A phenylalanine, set between a proline and two histidines in a surface loop, marked the binding site on the target, an AXH domain-containing protein. A helical minibinder of 94 residues lay against this loop and the lysines and arginines nearby.

Target sequence: MDGKTRANIKPGMLVNIVLKKDQRTGTLTEGIVKDLLTSAPFHHRGIKVRLQDGQIGRVQEIIEDDF

Starting binder: SEEERRKRRLIYNLARKLYYRYVEKNFSPEQRRALEEYESPDAIVNSAIAEYEKELYSMSEGKVESLLGKVAEELREDIIDYYRSYLERKRAAQ

Predicted starting complex, target first:
Amino acid sequence: MDGKTRANIKPGMLVNIVLKKDQRTGTLTEGIVKDLLTSAPFHHRGIKVRLQDGQIGRVQEIIEDDF
Amino acid sequence: SEEERRKRRLIYNLARKLYYRYVEKNFSPEQRRALEEYESPDAIVNSAIAEYEKELYSMSEGKVESLLGKVAEELREDIIDYYRSYLERKRAAQ
Repeated sequence: MDGKTRANIKPGMLVNIVLKKDQRTGTLTEGIVKDLLTSAPFHHRGIKVRLQDGQIGRVQEIIEDDF
Repeated sequence: SEEERRKRRLIYNLARKLYYRYVEKNFSPEQRRALEEYESPDAIVNSAIAEYEKELYSMSEGKVESLLGKVAEELREDIIDYYRSYLERKRAAQ
């Protein structure tokens, strides 16, 4: 599932984000969503989130939970 | 902390002024209304500041204004991206 639709993202989900510093490389950072920072229902570059470790970036993919 | 709250308030007040200056200069009244209905000005400004919150909390209060250039660049990019996202969502709903 892509990270552009806010309704698909909940706190506690495991996601891959792109950090601002990694926009050129596309390097992904894995983490658990703590907060959603985009309130709009859609963002074409991905919903901005804060991870539980404090890192901030735009969700590129949601990693499916086996539970 | 009180210092962190003061720093957030300082940078927020500065960045909010830049938000309205940029939107007034670059968007028609209709475009501004559409953008603001899609994502509030407060949300856009706070999202841009969040990108730099680690730097903000590690710097002295007297240095907070020096961060404004980075926040302003993020803010301009975000405004454009939010309006583009609004247009893409609107077309998908047609």

All structures and binding outcomes were computed, not measured. Each round made one replacement in the current lead, the best binder up to that point.

## Round 1: Arg9Glu

The verdict on Arg9Glu was essentially unchanged predicted binding. Neither side chain at this position in helix 1 kept any contact with the target, which probably explains why reversing the charge mattered so little. The starting design remained the current lead.

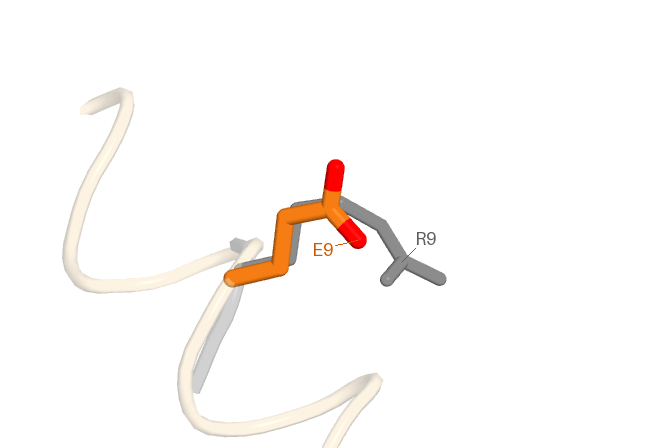
Arg9Glu, with the old side chain gray and the new one orange; target residues, blue in close-ups, are too distant to appear here. These views use one predicted model apiece and draw its polar contacts as dashes; the discussion ignores those that don't recur across predictions.

## Round 2: Glu77Asp

For modelled binding, Glu77Asp in helix 4 was inconsequential. Glutamate had formed a salt bridge with target Lys20, which aspartate, one carbon shorter, hardly reached. That bridge therefore seemed dispensable, and the replacement was not kept.

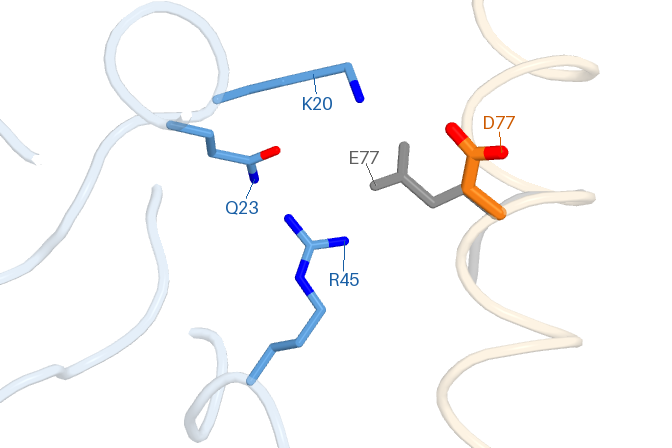
Glu77Asp beside target Lys20, Gln23 and Arg45.

## Round 3: Arg84Tyr

With Arg84Tyr, predicted binding improved, and the variant became the current lead. Both side chains rested against target His44 from helix 4. Removing a positive charge near a basic site may have helped, as may offering the histidine a less polar surface. Binder Asp78 also traded its salt bridge to target Lys48 for a hydrogen bond to target His43, but the same trade had brought no gain in round 2.

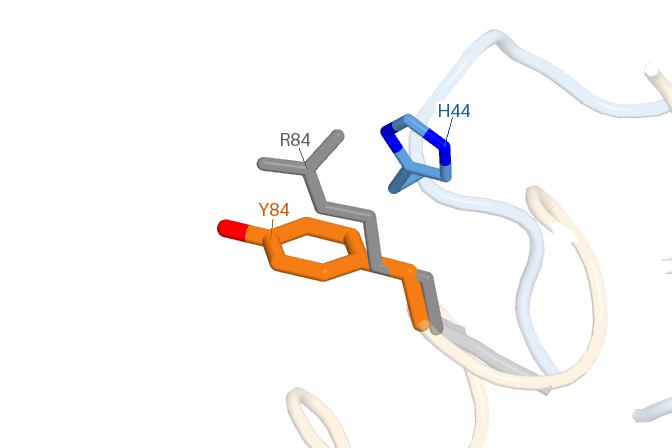
Arg84Tyr next to target His44.

## Round 4: Glu39Gln

The replacement Glu39Gln was computed to be strongly destabilizing for binding and was dropped. From a binder loop, glutamate had lain against target Ser39 and Ala40, hydrogen bonding to both backbones and to the serine side chain. The variant could not be placed reliably on the target. A neutral amide may be a poorer partner for these groups than a charged carboxylate.

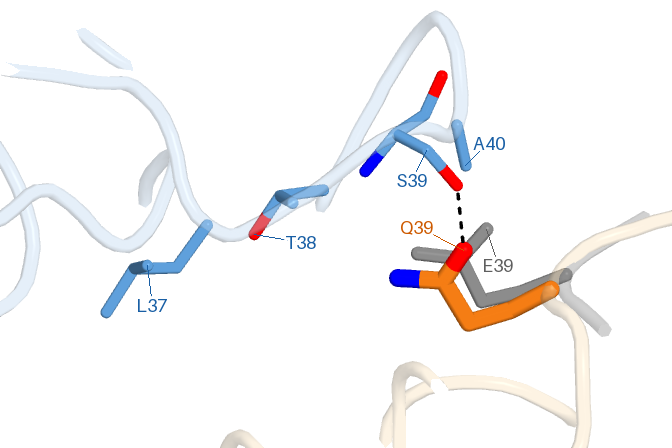
Glu39Gln with target Leu37, Thr38, Ser39 and Ala40.

## Round 5: Glu88Tyr

The Glu88Tyr variant was predicted to be a worse binder than the current lead. Tyrosine met target Phe42 from helix 4, just as glutamate had, while binder Asp78 switched from target His43 back to Lys48. Pairing two aromatic rings brought no advantage, though the contacts did not explain the loss.

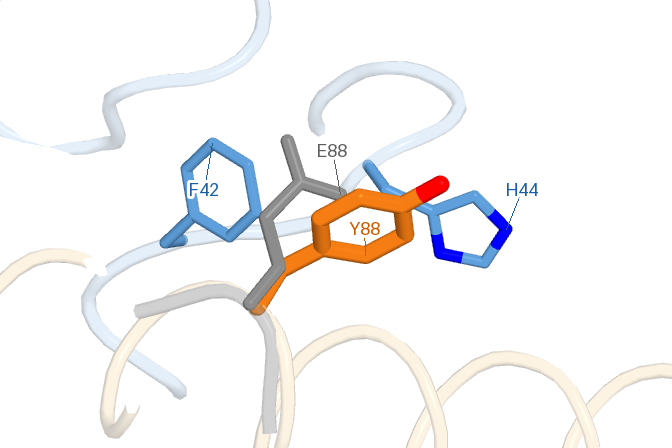
Glu88Tyr near target Phe42 and His44.

## Round 6: Glu88Phe

The verdict on Glu88Phe was reduced predicted binding. This ring also lay on target Phe42, and among several shifts, binder Asp81 exchanged its side-chain hydrogen bond with target His44 for one involving backbone. Since both aromatic residues fared worse, the bulky ring was a likelier cause than tyrosine's hydroxyl. Glu88 stayed.

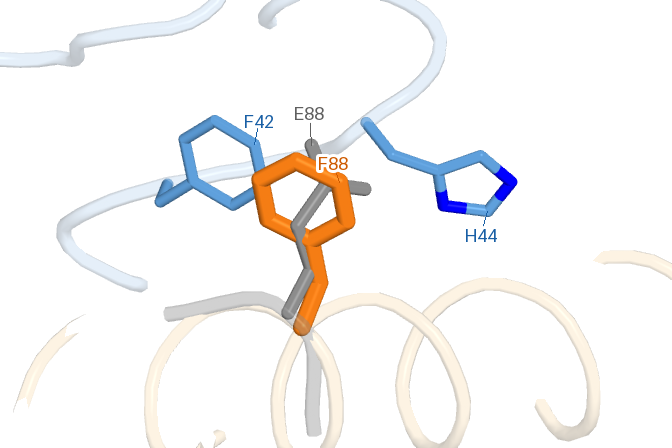
Glu88Phe near target Phe42 and His44.

## Round 7: Ser85Asn

For computed binding, Ser85Asn was harmful. The serine in helix 4 had fitted against target Phe42 and His43 and hydrogen bonded to the backbone of target His44. Asparagine kept only the phenylalanine contact, suggesting that it was too large to sit so close to the loop. New salt bridges elsewhere did not compensate.

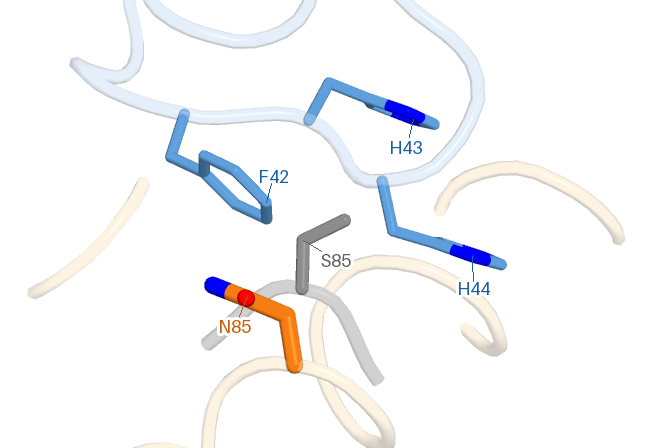
Ser85Asn with target Phe42, His43 and His44.

## Round 8: Glu51Met

With Glu51Met in helix 3, predicted binding worsened. Methionine touched target Lys20, Lys48 and Ile56 but gave up glutamate's salt bridge to that same Lys48. On this basic patch, a complementary charge appeared to be worth more than wider nonpolar contact, and Glu51 was retained.

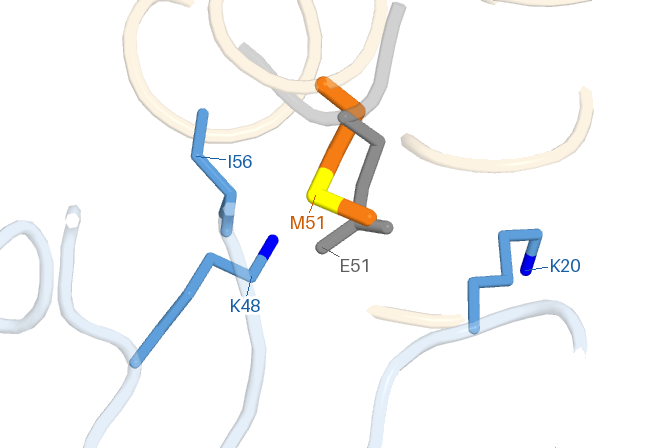
Glu51Met among target Lys20, Lys48 and Ile56.

## Round 9: Tyr84Ile

The replacement Tyr84Ile was computed to stabilize binding and was carried forward. Isoleucine leaned on target His44, as tyrosine and arginine had before it, so an aromatic ring was not required. The order of the three suggested a preference for a compact, nonpolar side chain, although the contacts alone did not distinguish them.

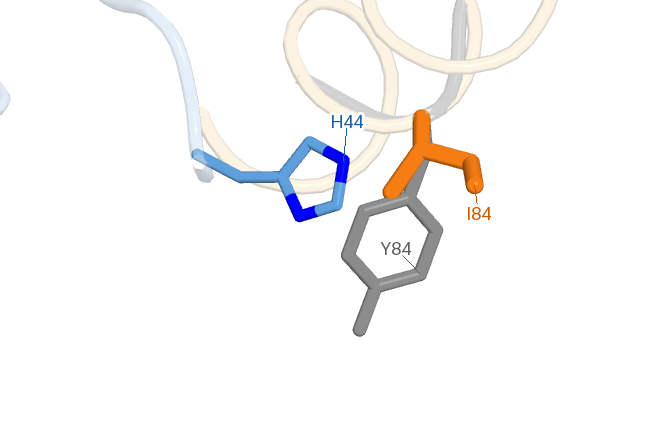
Tyr84Ile next to target His44.

## Round 10: Asp81Arg

The Asp81Arg variant was predicted to bind far worse than the current lead, and no dependable arrangement of the complex emerged. From helix 4, aspartate had nestled against target His43, His44 and Arg45, with a hydrogen bond to His44 and a salt bridge to Arg45. A long, positive side chain would probably both crowd this loop and repel its arginine.

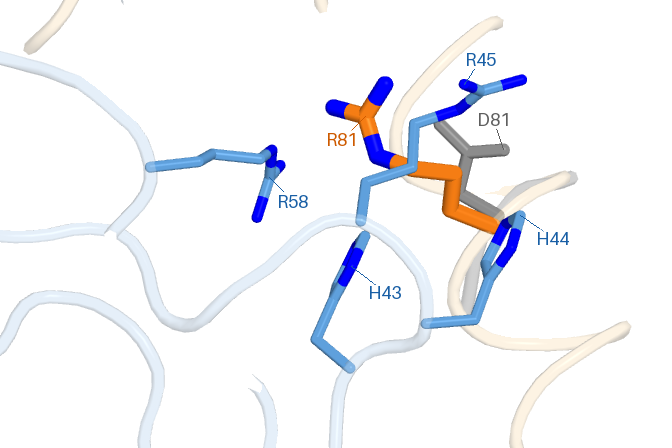
Asp81Arg laid onto the earlier design's pose, with target His43, His44, Arg45 and Arg58.

## Round 11: Ala48Val

The verdict on Ala48Val was improved predicted binding, and valine joined Ile84 in the current lead. Both old and new residues in helix 3 only grazed target Lys48, so direct contact did not explain the gain. Elsewhere, binder Asp78 regained its bridge to target Lys48 and binder Glu51 reached target Ile56, while some other contacts lapsed. Valine may have subtly changed how the helices were seated.

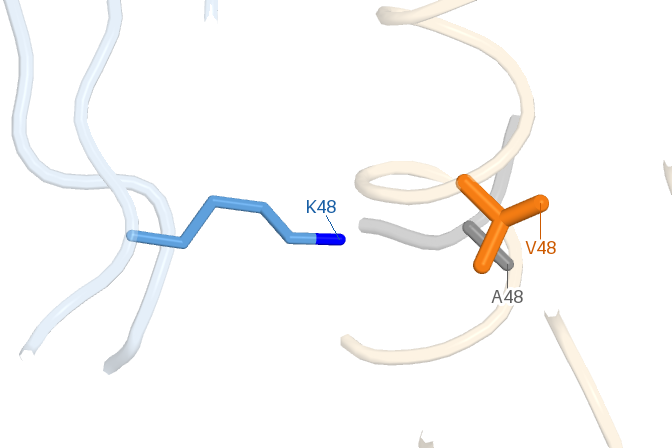
Ala48Val beside target Lys48.

## Round 12: Tyr38Met

For modelled binding, Tyr38Met was very harmful. The tyrosine in helix 2 had covered target Ala40 and Pro41 and hydrogen bonded to the backbone of target Phe42. Methionine merely brushed these residues, presumably because it offered neither a flat ring for the proline nor a hydroxyl for the backbone.

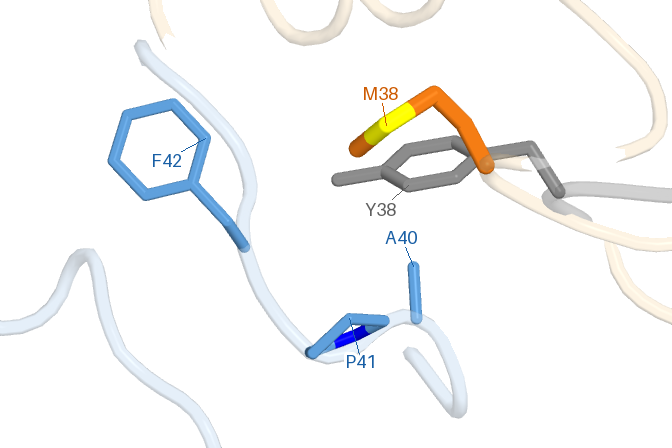
Tyr38Met with target Ala40, Pro41 and Phe42.

## Round 13: Ser85Tyr

With Ser85Tyr, predicted binding worsened sharply, and the binder's placement became uncertain. A large ring probably could not fit where serine had tucked against target Phe42, His43 and the His44 backbone. Together with the milder loss for asparagine, this pointed to a tight limit on size.

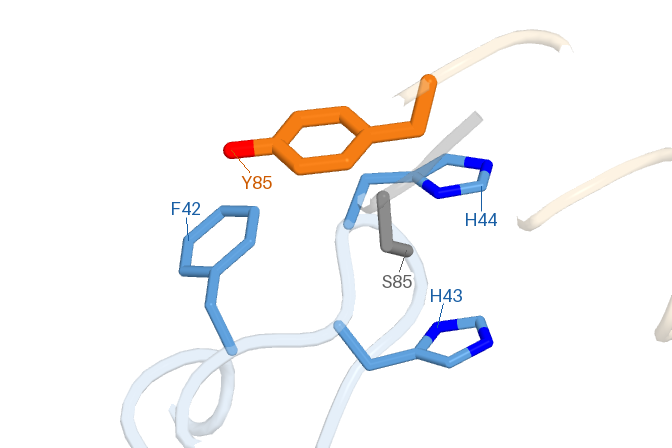
Ser85Tyr with target Phe42, His43 and His44.

## Round 14: Tyr38Glu

The replacement Tyr38Glu was computed to be severely destabilizing for binding, leaving no trustworthy pose to inspect. A charged glutamate seemed ill suited to the nonpolar surface of target Ala40 and Pro41, and it cannot normally donate a hydrogen bond as tyrosine does. Tyr38 stayed.

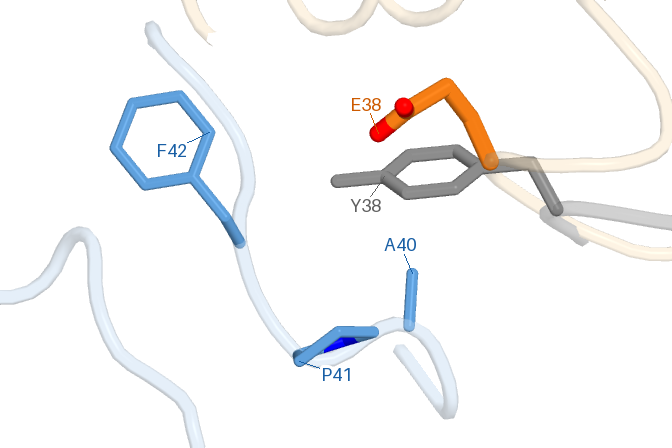
Tyr38Glu with target Ala40, Pro41 and Phe42.

## Round 15: Glu88Ile

The Glu88Ile variant was predicted to bind about as well as the current lead and was not adopted. Glutamate by now only skimmed target Phe42 and His44, whereas isoleucine settled against both. The position thus tolerated a smaller hydrophobic residue than the rings tried earlier, but the added contact earned nothing.

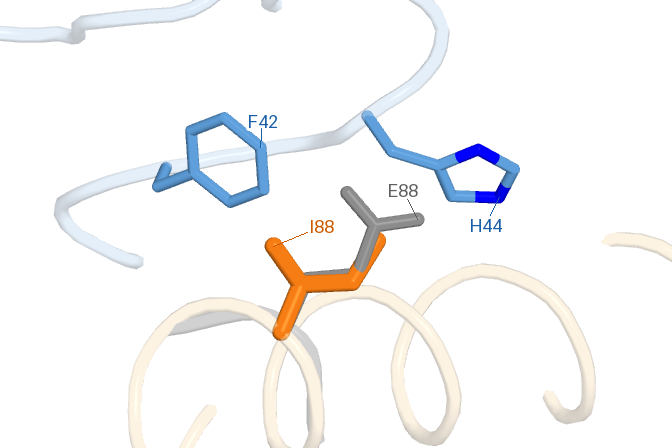
Glu88Ile near target Phe42 and His44.

## Round 16: Glu39Gln

The verdict on Glu39Gln, this time in the binder carrying Val48 and Ile84, was reduced predicted binding. The loss was smaller than in round 4, and the complex could be modelled. Glutamine hydrogen bonded to the backbones of target Leu37, Ser39 and Ala40 and to the serine side chain, but lost glutamate's snug contact with target Thr38 and Ser39. Charge and fit seemed to matter more than extra hydrogen bonds.

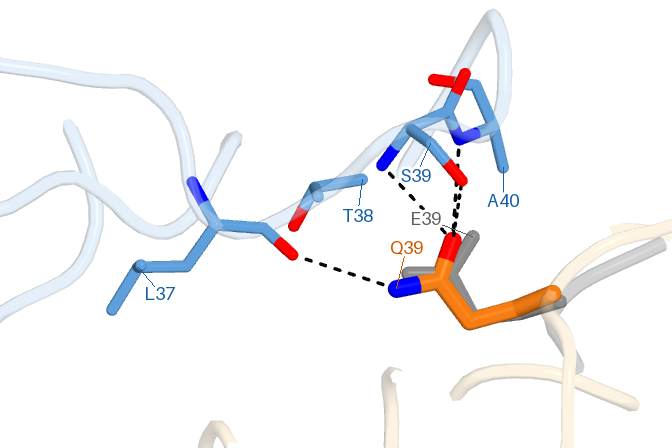
Glu39Gln with target Leu37, Thr38, Ser39 and Ala40.

## Round 17: Ser47Glu

For computed binding, Ser47Glu in helix 3 was harmful. Serine had made only glancing contact with target Leu37 and Lys48, while glutamate formed salt bridges to target Lys48 and Arg58 and a hydrogen bond to target Thr38. However, binder Glu39 and Tyr82 each lost an interaction with that threonine. The new acid may have competed for partners that were already engaged.

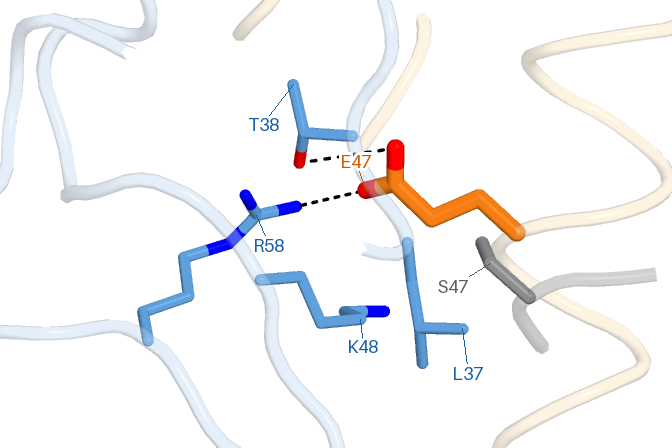
Ser47Glu among target Leu37, Thr38, Lys48 and Arg58.

## Round 18: Glu74Asp

With Glu74Asp in helix 4, predicted binding held. The shorter acid stayed against target Lys20 and formed its salt bridge there instead of with target Lys48. One lysine apparently served as well as the other, and the current lead was left unchanged.

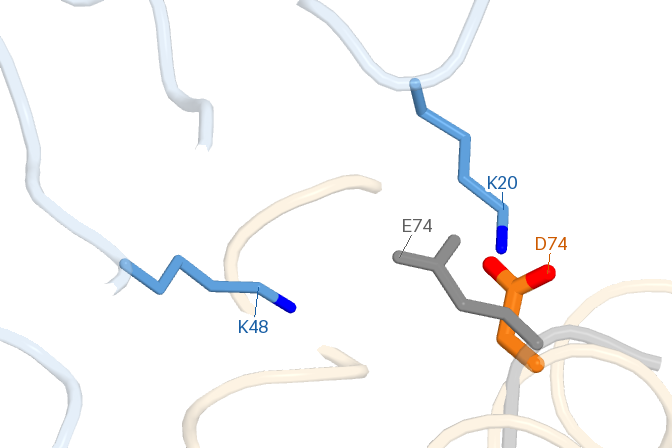
Glu74Asp with target Lys20 and Lys48.

## Round 19: Glu39Lys

The replacement Glu39Lys was computed to be strongly destabilizing for binding, and the variant found no convincing position on the target. Lysine's ammonium group cannot accept hydrogen bonds, so it probably could not reproduce glutamate's hold on the backbone of target Ser39 and Ala40. Glu39 stayed.

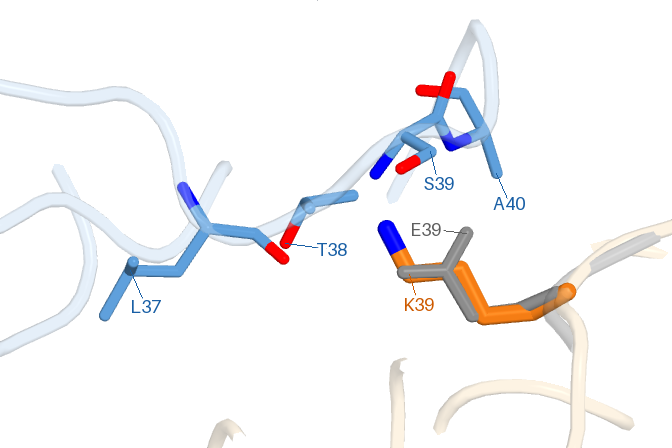
Glu39Lys laid onto the earlier design's pose, with target Leu37, Thr38, Ser39 and Ala40.

## The design and its target

The best design of the series was the round 11 variant, which differed from the start by Ala48Val and Arg84Ile. It was predicted to bind far better than the starting binder, with a confidently modelled interface.

Final binder: SEEERRKRRLIYNLARKLYYRYVEKNFSPEQRRALEEYESPDAIVNSVIAEYEKELYSMSEGKVESLLGKVAEELREDIIDYYISYLERKRAAQ

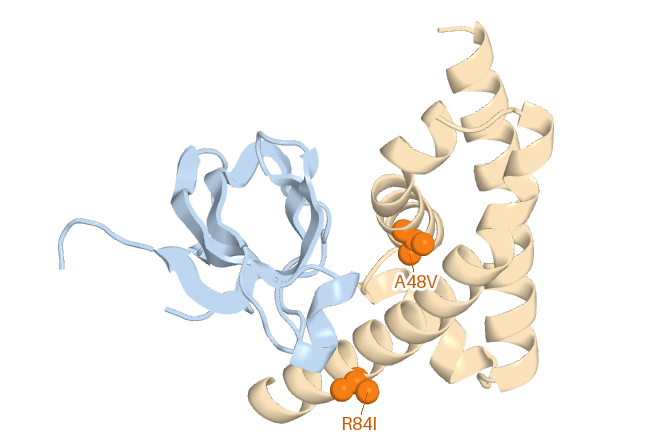
The whole final complex, with the target pale blue, the binder pale orange, and binder Val48 and Ile84 as orange spheres.

The predictions favored a close fit to the target loop from Thr38 to Arg45. Four binder positions carried it: tyrosine at 38 for ring packing and a backbone hydrogen bond, glutamate at 39 for the loop's backbone, aspartate at 81 for target His44 and Arg45, and a small serine at 85. They also favored an acid at binder position 51 facing target Lys48, a compact nonpolar residue at 84, and valine over alanine at 48. The binder's acids at 74 and 77 could be shortened at little predicted cost.

The binder changes to avoid, by the same predictions, were losing the tyrosine at 38, neutralizing 39 or 51, placing a positive charge at 39 or 81, enlarging 85, putting an aromatic ring at 88, and adding a glutamate at 47. Extra contacts were a poor guide to predicted binding, especially when they displaced existing ones.